Antibody Fv variants against bacterial phosphoribosylaminoimidazole synthetase

The target was bacterial phosphoribosylaminoimidazole synthetase: MGNSDETKYSLKVDESYIVYGQHLYRGVLSYLILGNDENLPSWYPAELFEVTDSLLPLEWYYQFYGYENSISAVWGYKELVTIESHHDDLLEREDKAIRIFLKRKKEIDEFSE

Starting Fv, numbered sequentially along each chain: VH: QVQLQESGPGLVKPSETLSLTCTVSGFSVSNYALHWVRQAPGKGLEWLGVILPAGNTDYNTPFTSRLTISVDTSKNQFSLKLSSVTAADTAVYYCARSDLLALAHWGQGTLVTVSS VL: EIVLTQSPDFQSVTPKEKVTITCRASQSTDSFLHWYQQKPDQSPKLLIKHANELESGIPSRFSGSGSGTDFTLTINSLEAEDAATYYCQQHFDKIYTFGQGTKLEIK

The two are predicted to dock like this:
């Protein structure tokens, strides 16, 4: 679960957002979304949203870790799923992680248009 | 509201160390990539270096031996030290925050003159 | 190692006209190019990020395009307040680099 100091959300009611990944954390489905005025993507509970486009991006990956784990499943662009530290590396502003996210964001944004 | 403001002496003697502080508000220094950029009078922008949340630094090649960027989390500040200054180091110094590699937020700048 | 070369260095322009500024990188990188405006005695201001994304609060007469090594900033229907120096900037192998700048003056 995110904490209040490092998890700052800026979402507008009735706006559409592109989903860059999703995970099951402690039984709760959350979407990875880049909020308004945010410069890093954050996890938001799926219950805050209505799905308007059910088509997943073509090259998403999936991994199931088992229900005994805090994160039991992840879907998303390759590195979000295959590199366990990827989101933490983004929070640390690691150069490689940012470049990966920007590349995948562009691909996903273009697919969703 | 994101704000950055430079502070420090406007006059530094040759061979001494230039020391500046950037005070920020609206965000924590420990969560962002933070930069120093300078501009000599009548010249273009020159990137000096960056410090990352984990404390790693990257400095522009000409400055690797003279530049130190550091963070003081308790004061929500980050700083610049440039040693062995000469007249060529006279410039307006800016602190800045990058968002996904773009320098989206800048301080107002502070002029530092290196003179006897 | 990356050199960003802008063209032109200076241009005197008439209001309402379209202005095009170019930036050429000495090699292609993983990073997108960014554009900044700097008015006299002011801090630089981000205009365009990642080649073509307009920063919030920037007028729509500004646009960016390009990829690889060749990038363009366009000002459609120039306004008097657009008199400024414009810089491109790129990030490569942990180093941030600015172009030499393009100064626009209004006739």
């Amino acid at each position: 679960m995110g904490n209040s100091d490092e998890t700052k959300y800026s979402l507008k009611v009735d706006e559409s957002y592109i989903v860059y990944g999703q995970h099951l954390y402690r039984g709760v489905l959350s979407y990875l979304i880049l909020g308004n005025d945010e410069n890093l993507p954050s996890w938001y509970p799926a219950e805050l949203f209505e799905v308007t486009d059910s088509l997943l991006p073509l090259e998403w990956y999936y991994q199931f870790y088992g229900y005994e784990n805090s994160i039991s499943a992840v879907w998303g662009y390759k590195e979000l799923v295959t590199i366990e530290s990827h989101h933490d590396d983004l929070l640390e502003r690691e150069d490689k992680a940012i470049r990966i996210f920007l590349k995948r964001k562009k691909e996903i944004d273009e697919f969703s248009e | 509201q994101v704000q950055l403001q430079e502070s420090g002496p406007g006059l530094v003697k040759p061979s001494e160390t230039l020391s500046l502080t950037c005070t920020v508000s609206g965000f924590s220094v420990s969560n962002y990539a933070l930069h120093w950029v300078r501009q000599a009078p009548g010249k273009g922008l020159e990137w000096l270096g960056v410090i990352l949340p984990a404390g790693n630094t990257d400095y522009n090649t000409p400055f690797t031996s003279r530049l130190t960027i550091s963070v003081d989390t308790s004061k929500n500040q980050f700083s610049l030290k440039l040693s062995s200054v000469t007249a060529a180091d006279t410039a307006v110094y800016y602190c800045a925050r990058s968002d996904l590699l773009a320098l989206a937020h800048w301080g107002q700048g502070t002029l530092v003159t290196v003179s006897s | 190692e990356i050199v960003l070369t802008q063209s032109p260095d200076f241009q005197s322009v008439t209001p309402k006209e379209k202005v095009t500024i170019t930036c050429r990188a000495s090699q292609s990188t993983d990073s997108f190019l960014h554009w900044y405006q700097q008015k006299p005695d002011q801090s630089p201001k981000l205009l365009i990020k990642h080649a073509n994304e307009l920063e919030s609060g920037i007028p729509s007469r500004f646009s960016g395009s390009g990829s690889g090594t060749d990038f363009t900033l366009t000002i459609n229907s120039l306004e008097a307040e657009d008199a400024a120096t414009y810089y491109c900037q790129q990030h490569f192998d942990k180093i941030y680099t600015f172009g030499q700048g393009t100064k626009l003056e209004i006739k």

All structures and binding effects below were computed, and none was measured.

Step 1 was heavy-chain A33H in CDR-H1, where the alanine had rested against target loop residue R93. Predicted binding by the A33H variant surpassed that of the starting design. The histidine hydrogen-bonded to the backbone of target R93 and lay against target D95, probably supplying a polar anchor that alanine could not. Target R99 gained contacts with heavy-chain L101 and light-chain D93, while heavy-chain P53 eased away from the target and heavy-chain L100 left target I98. This variant became the baseline.

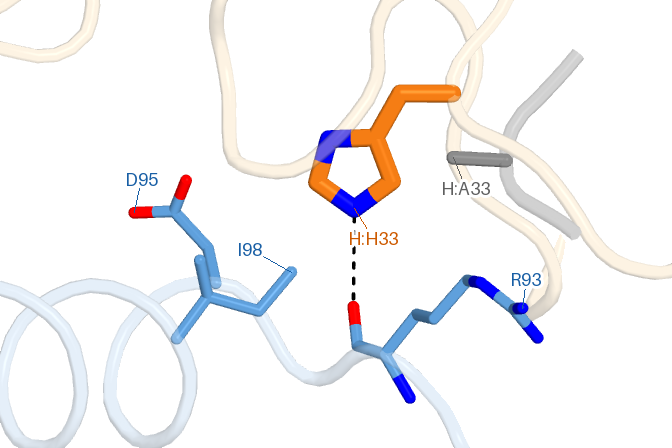
Heavy-chain A33H, with the old side chain in gray, the new one in orange, and target R93, D95 and I98 in blue. Dashes in these pictures mark polar contacts in a single prediction; the text goes by what most predictions agree on, which may be fewer bonds.

Step 2 was light-chain N52D, at a CDR-L2 asparagine with no lasting target contact. With N52D, the binder was predicted to bind about as before. The aspartate formed a salt bridge with target K106, which perhaps only repaid the cost of drawing the charges out of water. The mutation was not kept.

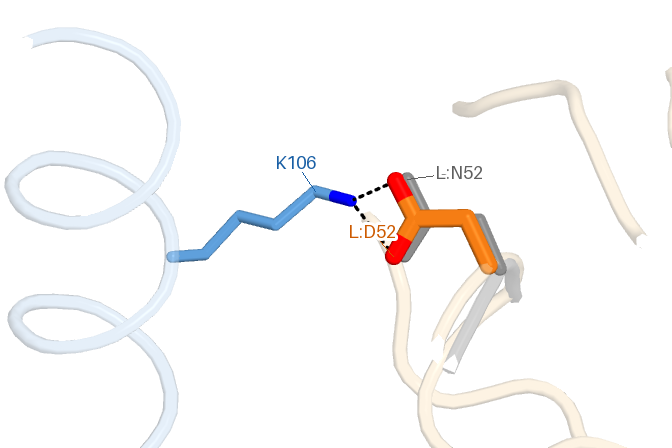
Light-chain N52D beside target K106.

Step 3 introduced heavy-chain P53V in CDR-H2, where the proline had only grazed target E92 and R93. In this model, P53V appeared to leave the binder far worse at binding than the baseline. No reliable complex emerged, and the proline's faint contacts did not explain the loss. Its rigid ring may have maintained the shape of the loop.

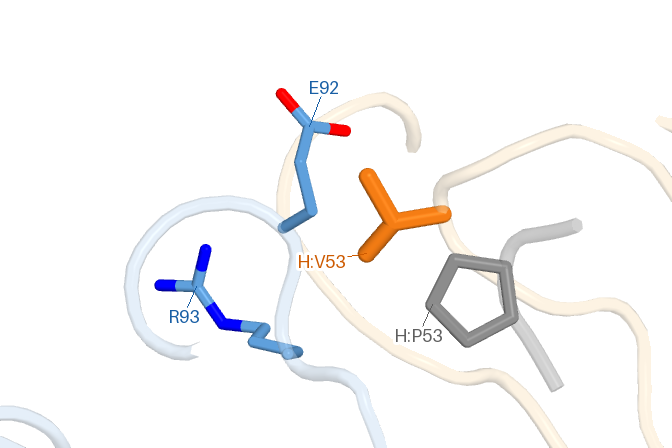
Heavy-chain P53V with target E92 and R93.

Step 4 was heavy-chain L100E in CDR-H3. The leucine had nestled against target L34, N39, F101 and L102. The variant's computed affinity was far lower than the baseline's. Its position on the target was uncertain, but burying a carboxylate in this mostly hydrophobic patch would likely be costly.

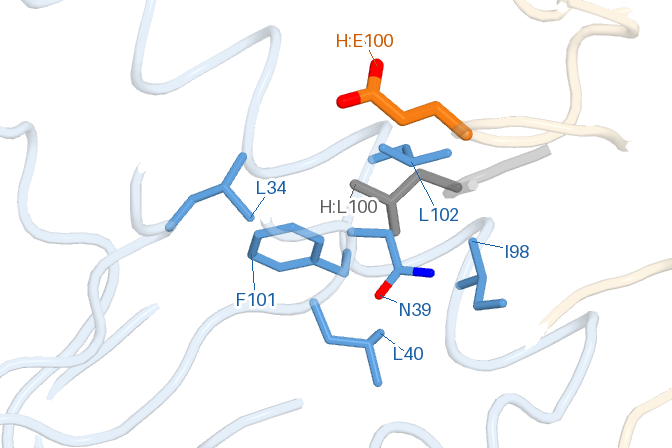
Heavy-chain L100E with target L34, N39, L40, I98, F101 and L102.

Step 5, heavy-chain L100M, exchanged the same leucine on the same target patch for methionine. With L100M in place, predicted binding fell sharply. The model gave no dependable arrangement of the complex. Since methionine is also nonpolar, the patch seemed to need leucine's branched shape as well as its hydrophobicity.

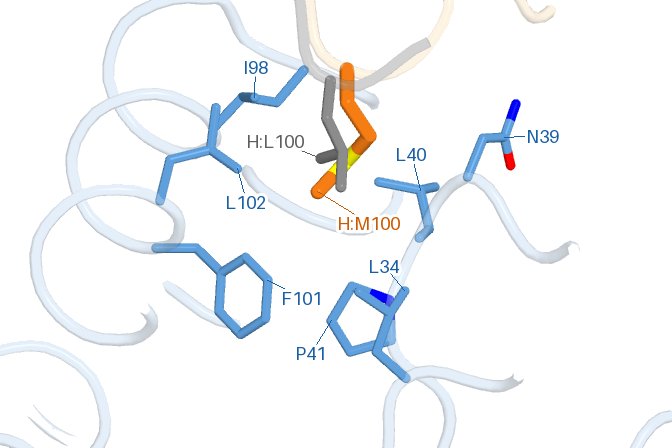
Heavy-chain L100M among target residues including L34, N39, F101 and L102.

Step 6 was heavy-chain L101V, at the neighboring CDR-H3 leucine, which had lain against I98, R99 and L102 on a target helix. Modelled binding by the L101V variant trailed the baseline's by a wide margin. Its contacts could not be assigned with confidence. Valine is shorter and branches closer to the backbone, so it may have failed to reach the helix.

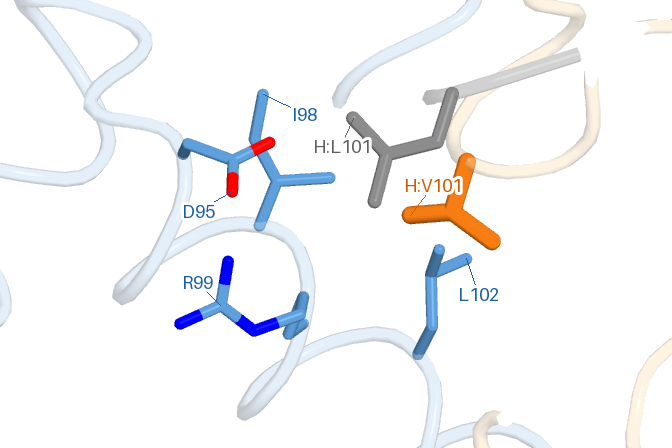
Heavy-chain L101V with target D95, I98, R99 and L102.

Step 7 paired heavy-chain H33Y with light-chain K94Q in CDR-L3. The histidine had contacted the target R93 backbone and target D95, and the lysine had formed a salt bridge with that same aspartate. With both mutations, the binder was expected to bind less avidly than the baseline. The tyrosine hydrogen-bonded to the target backbone at R93 and D95, and touched both residues and I98. The glutamine made a hydrogen bond to target D95. Light-chain E53 gained a salt bridge with target K106, while light-chain D93 lost its backbone hydrogen bond with target R99. Either the larger ring or the lost charge could have been responsible, and this step could not separate them.

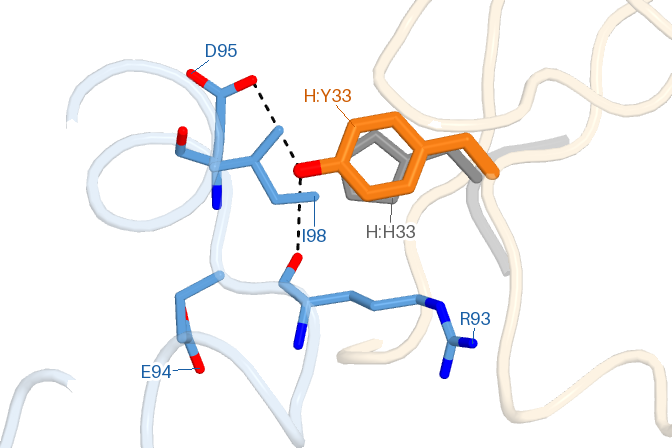
Heavy-chain H33Y with target R93, E94, D95 and I98.

Step 8 combined heavy-chain H33F and D99Q. The histidine had engaged target R93 and D95, and the CDR-H3 aspartate had leaned on target N39. In this model, the pair appeared to leave the binder much worse at binding. No trustworthy structure resulted. Phenylalanine could not supply the histidine's hydrogen bond, and glutamine might have disturbed CDR-H3, but their shares of the loss were unclear.

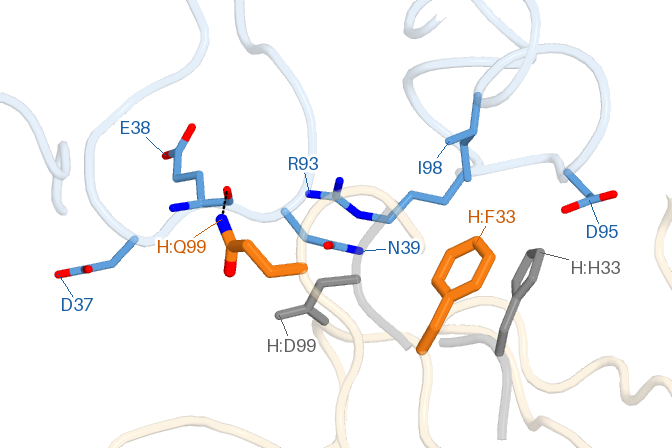
Heavy-chain H33F and D99Q with target D37, E38, N39, R93, D95 and I98.

Step 9 made heavy-chain H33F alone, replacing the side chain bonded to the target R93 backbone. The variant's predicted affinity was far below the baseline's. Again the complex was poorly defined. H33F was thus sufficient for a large loss without D99Q, suggesting that a ring at this position needed a hydrogen-bonding group.

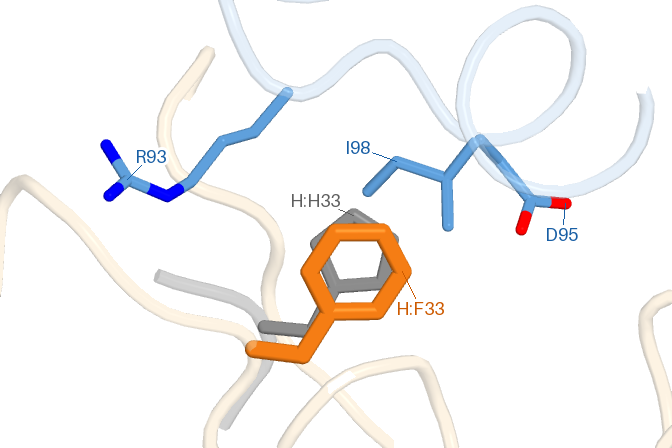
Heavy-chain H33F with target R93, D95 and I98.

Step 10 was heavy-chain L101Q, at the leucine touching target I98, R99 and L102. With L101Q in place, computed binding fell steeply. The model could not place the variant reliably. Glutamine has the reach that valine lacked, but its polar amide was probably a poor partner for the nonpolar side chains on this helix.

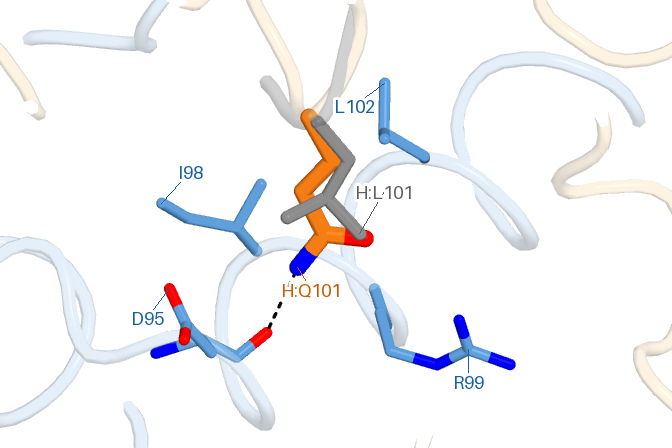
Heavy-chain L101Q with target D95, I98, R99 and L102.

Step 11 was heavy-chain L100V, at the leucine contacting target L34, N39, F101 and L102. Predicted binding by the L100V variant lagged far behind the baseline's. There was no credible binding geometry to inspect. Together with glutamate and methionine, valine suggested that this site was selective for length and shape as well as polarity.

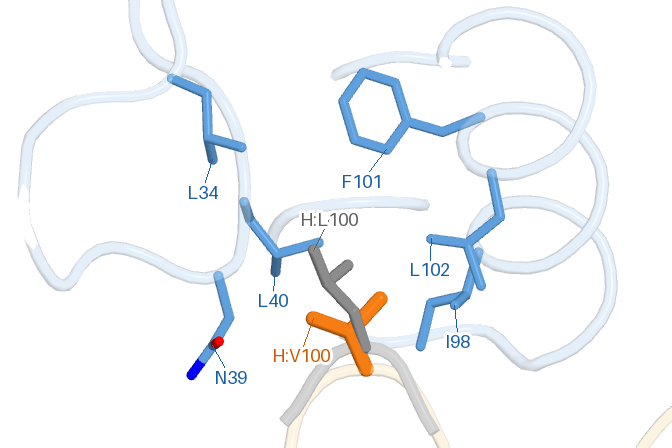
Heavy-chain L100V with target L34, N39, L40, I98, F101 and L102.

Step 12 joined heavy-chain N31E and H33K in CDR-H1. The asparagine had made a backbone hydrogen bond with target R93, and the histidine had contacted target R93 and D95. With these mutations, the binder was predicted to bind far less avidly. The new contacts were uncertain. A flexible, positive lysine may have been a poor substitute for a compact ring beside target R93, though neither mutation was tested alone.

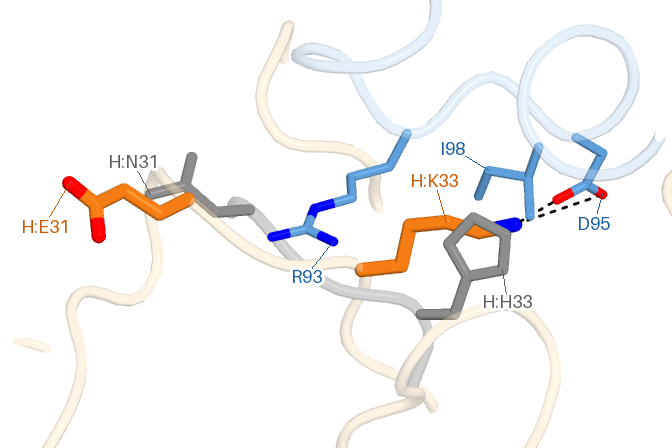
Heavy-chain H33K and N31E with target R93, D95 and I98.

Step 13 made heavy-chain H33Y by itself, at the histidine facing target R93 and D95. In this model, H33Y appeared to leave the binder worse at binding than the baseline. As in step 7, the tyrosine bonded to the target backbone at R93 and D95 and also reached I98, so a shortage of contacts did not explain the result. Its hydroxyl may have spared it the larger loss seen with phenylalanine, while its bulk fitted less comfortably than histidine's. The baseline still carried only heavy-chain A33H.

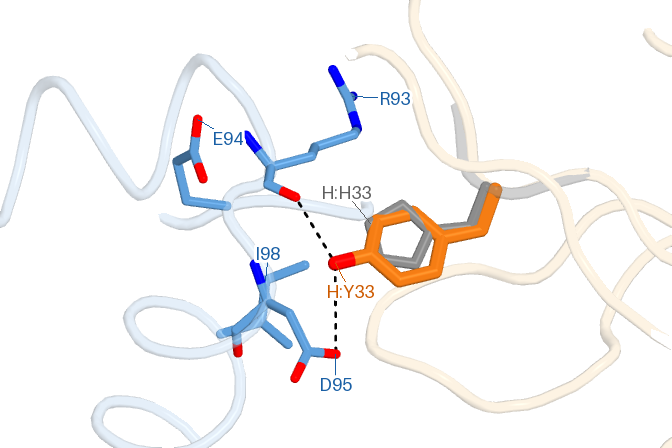
Heavy-chain H33Y beside target R93, E94, D95 and I98.

Step 14 was light-chain K94Y, at the CDR-L3 lysine that had formed a salt bridge with target D95. The variant's modelled affinity was higher than the baseline's. The tyrosine lay against target D95 and R99, and light-chain D93 lost its backbone hydrogen bond with target R99. A broad ring covering this part of the helix was apparently worth more than a flexible charge pair. K94Y joined the baseline.

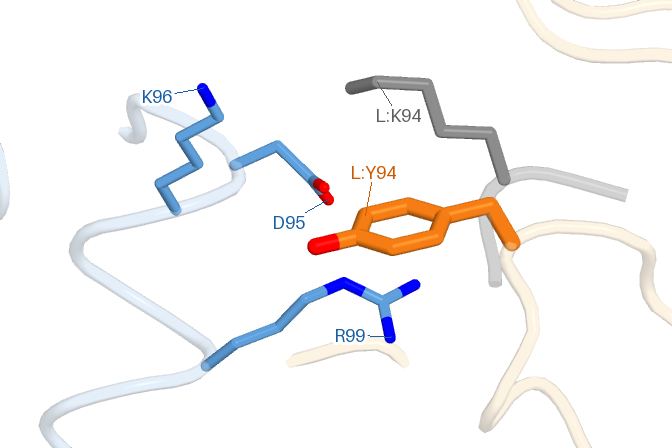
Light-chain K94Y with target D95, K96 and R99.

Step 15, light-chain Y94D, replaced that tyrosine next to target D95 and R99. With Y94D in place, predicted binding dropped far below the new baseline. No convincing complex was obtained. Aspartate probably gave up the ring's packing while bringing a negative charge near target D95. The tyrosine was retained.

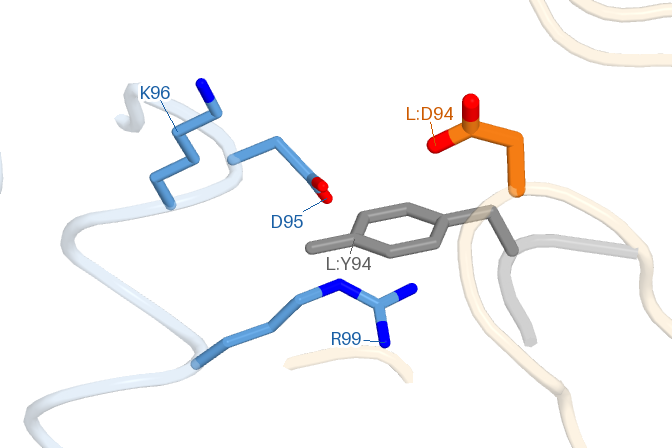
Light-chain Y94D laid onto the earlier design's pose, with target D95, K96 and R99.

Step 16 combined light-chain H50Q in CDR-L2 and H91T in CDR-L3. The first histidine had touched target L102, and the second had made a backbone hydrogen bond with target R99. Computed binding by the double variant surpassed the baseline's. Both contacts persisted, and the glutamine added a backbone hydrogen bond with target K106. Heavy-chain Y32 switched its hydrogen bond from target R93 to N39, heavy-chain D99 gained a backbone hydrogen bond with target R93, and light-chain D30 formed a salt bridge with target K103. Packing was lost between heavy-chain L100 and target F101, and between light-chain S31 and target K106. Removing the two rings may have let the interface resettle, although neither mutation could be credited alone. Both entered the baseline.

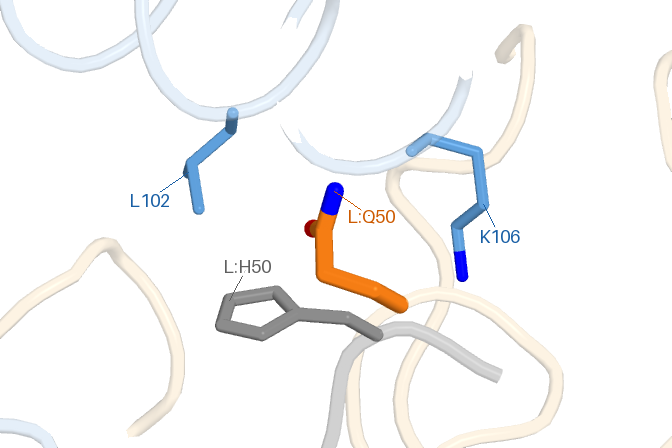
Light-chain H50Q with target L102 and K106.

Step 17 paired light-chain S31D in CDR-L1 with F92M in CDR-L3. The serine had just brushed target K106, and the phenylalanine had made a backbone hydrogen bond with target R99. With this pair, the binder was expected to bind much less avidly than the baseline. The aspartate formed a salt bridge with target K106, and the methionine kept the backbone bond. Heavy-chain Y32 lost its contacts with target N39 and R93, and heavy-chain H33 shifted its packing from target D95 to R93. Heavy-chain P53 and L100 picked up target R93 and I98, respectively. The rearrangement around CDR-H1 may have outweighed the new charge pair, but its cause could not be assigned to either mutation. Neither was kept.

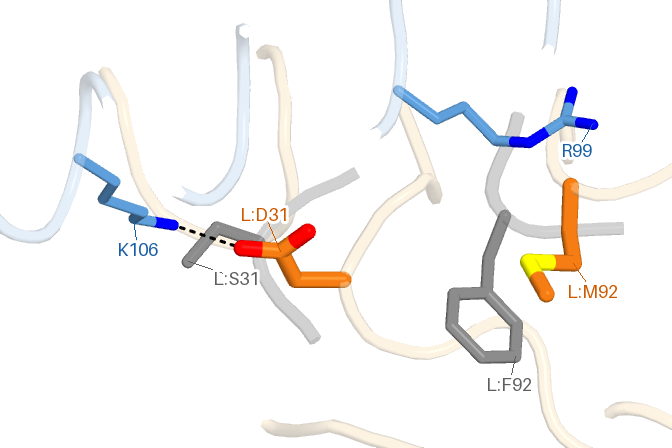
Light-chain F92M and S31D with target R99 and K106.

The best design came from step 16 and carried heavy-chain A33H with light-chain H50Q, H91T and K94Y. It was predicted to bind far better than the starting design, with a confidently modelled interface.

Final sequence: VH: QVQLQESGPGLVKPSETLSLTCTVSGFSVSNYHLHWVRQAPGKGLEWLGVILPAGNTDYNTPFTSRLTISVDTSKNQFSLKLSSVTAADTAVYYCARSDLLALAHWGQGTLVTVSS VL: EIVLTQSPDFQSVTPKEKVTITCRASQSTDSFLHWYQQKPDQSPKLLIKQANELESGIPSRFSGSGSGTDFTLTINSLEAEDAATYYCQQTFDYIYTFGQGTKLEIK

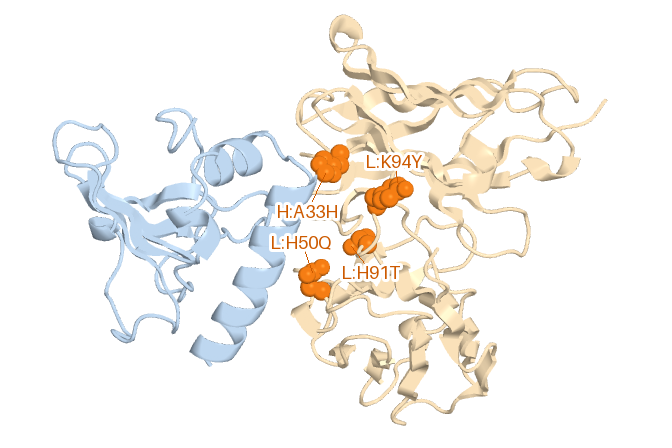
The whole final complex, with the target in pale blue, the binder in pale orange, and side chains that differ from the start as orange spheres.

Overall, the predictions favored a hydrophobic center made of heavy-chain L100 and L101, set against target L34, I98, R99 and L102. Leucine was preferred at both positions over every replacement tried, even nonpolar ones. Beside them, heavy-chain position 33 did best with histidine, a compact ring able to hydrogen-bond to the target R93 backbone. Heavy-chain N31, Y32 and D99 also engaged that arginine, and proline was favored over valine at heavy-chain position 53 despite scant contact.

On the light chain, the predictions favored tyrosine at position 94, near target D95 and R99, although it was not among the steady contacts of the final model. They also favored light-chain Q50 and T91 as a pair, facing target L102, K106 and R99. Light-chain F32 and F92 added contacts along that helix, and salt bridges linked light-chain D30 to target K103, light-chain K49 to target E38, and light-chain E53 to target K105 and K106.

The predictions argued against reshaping the CDR-H3 leucines or making them polar, putting a larger ring at heavy-chain position 33, or placing an acid at light-chain position 94. Extra salt bridges and hydrogen bonds were an unreliable guide on their own, and the fit of each side chain appeared to matter more.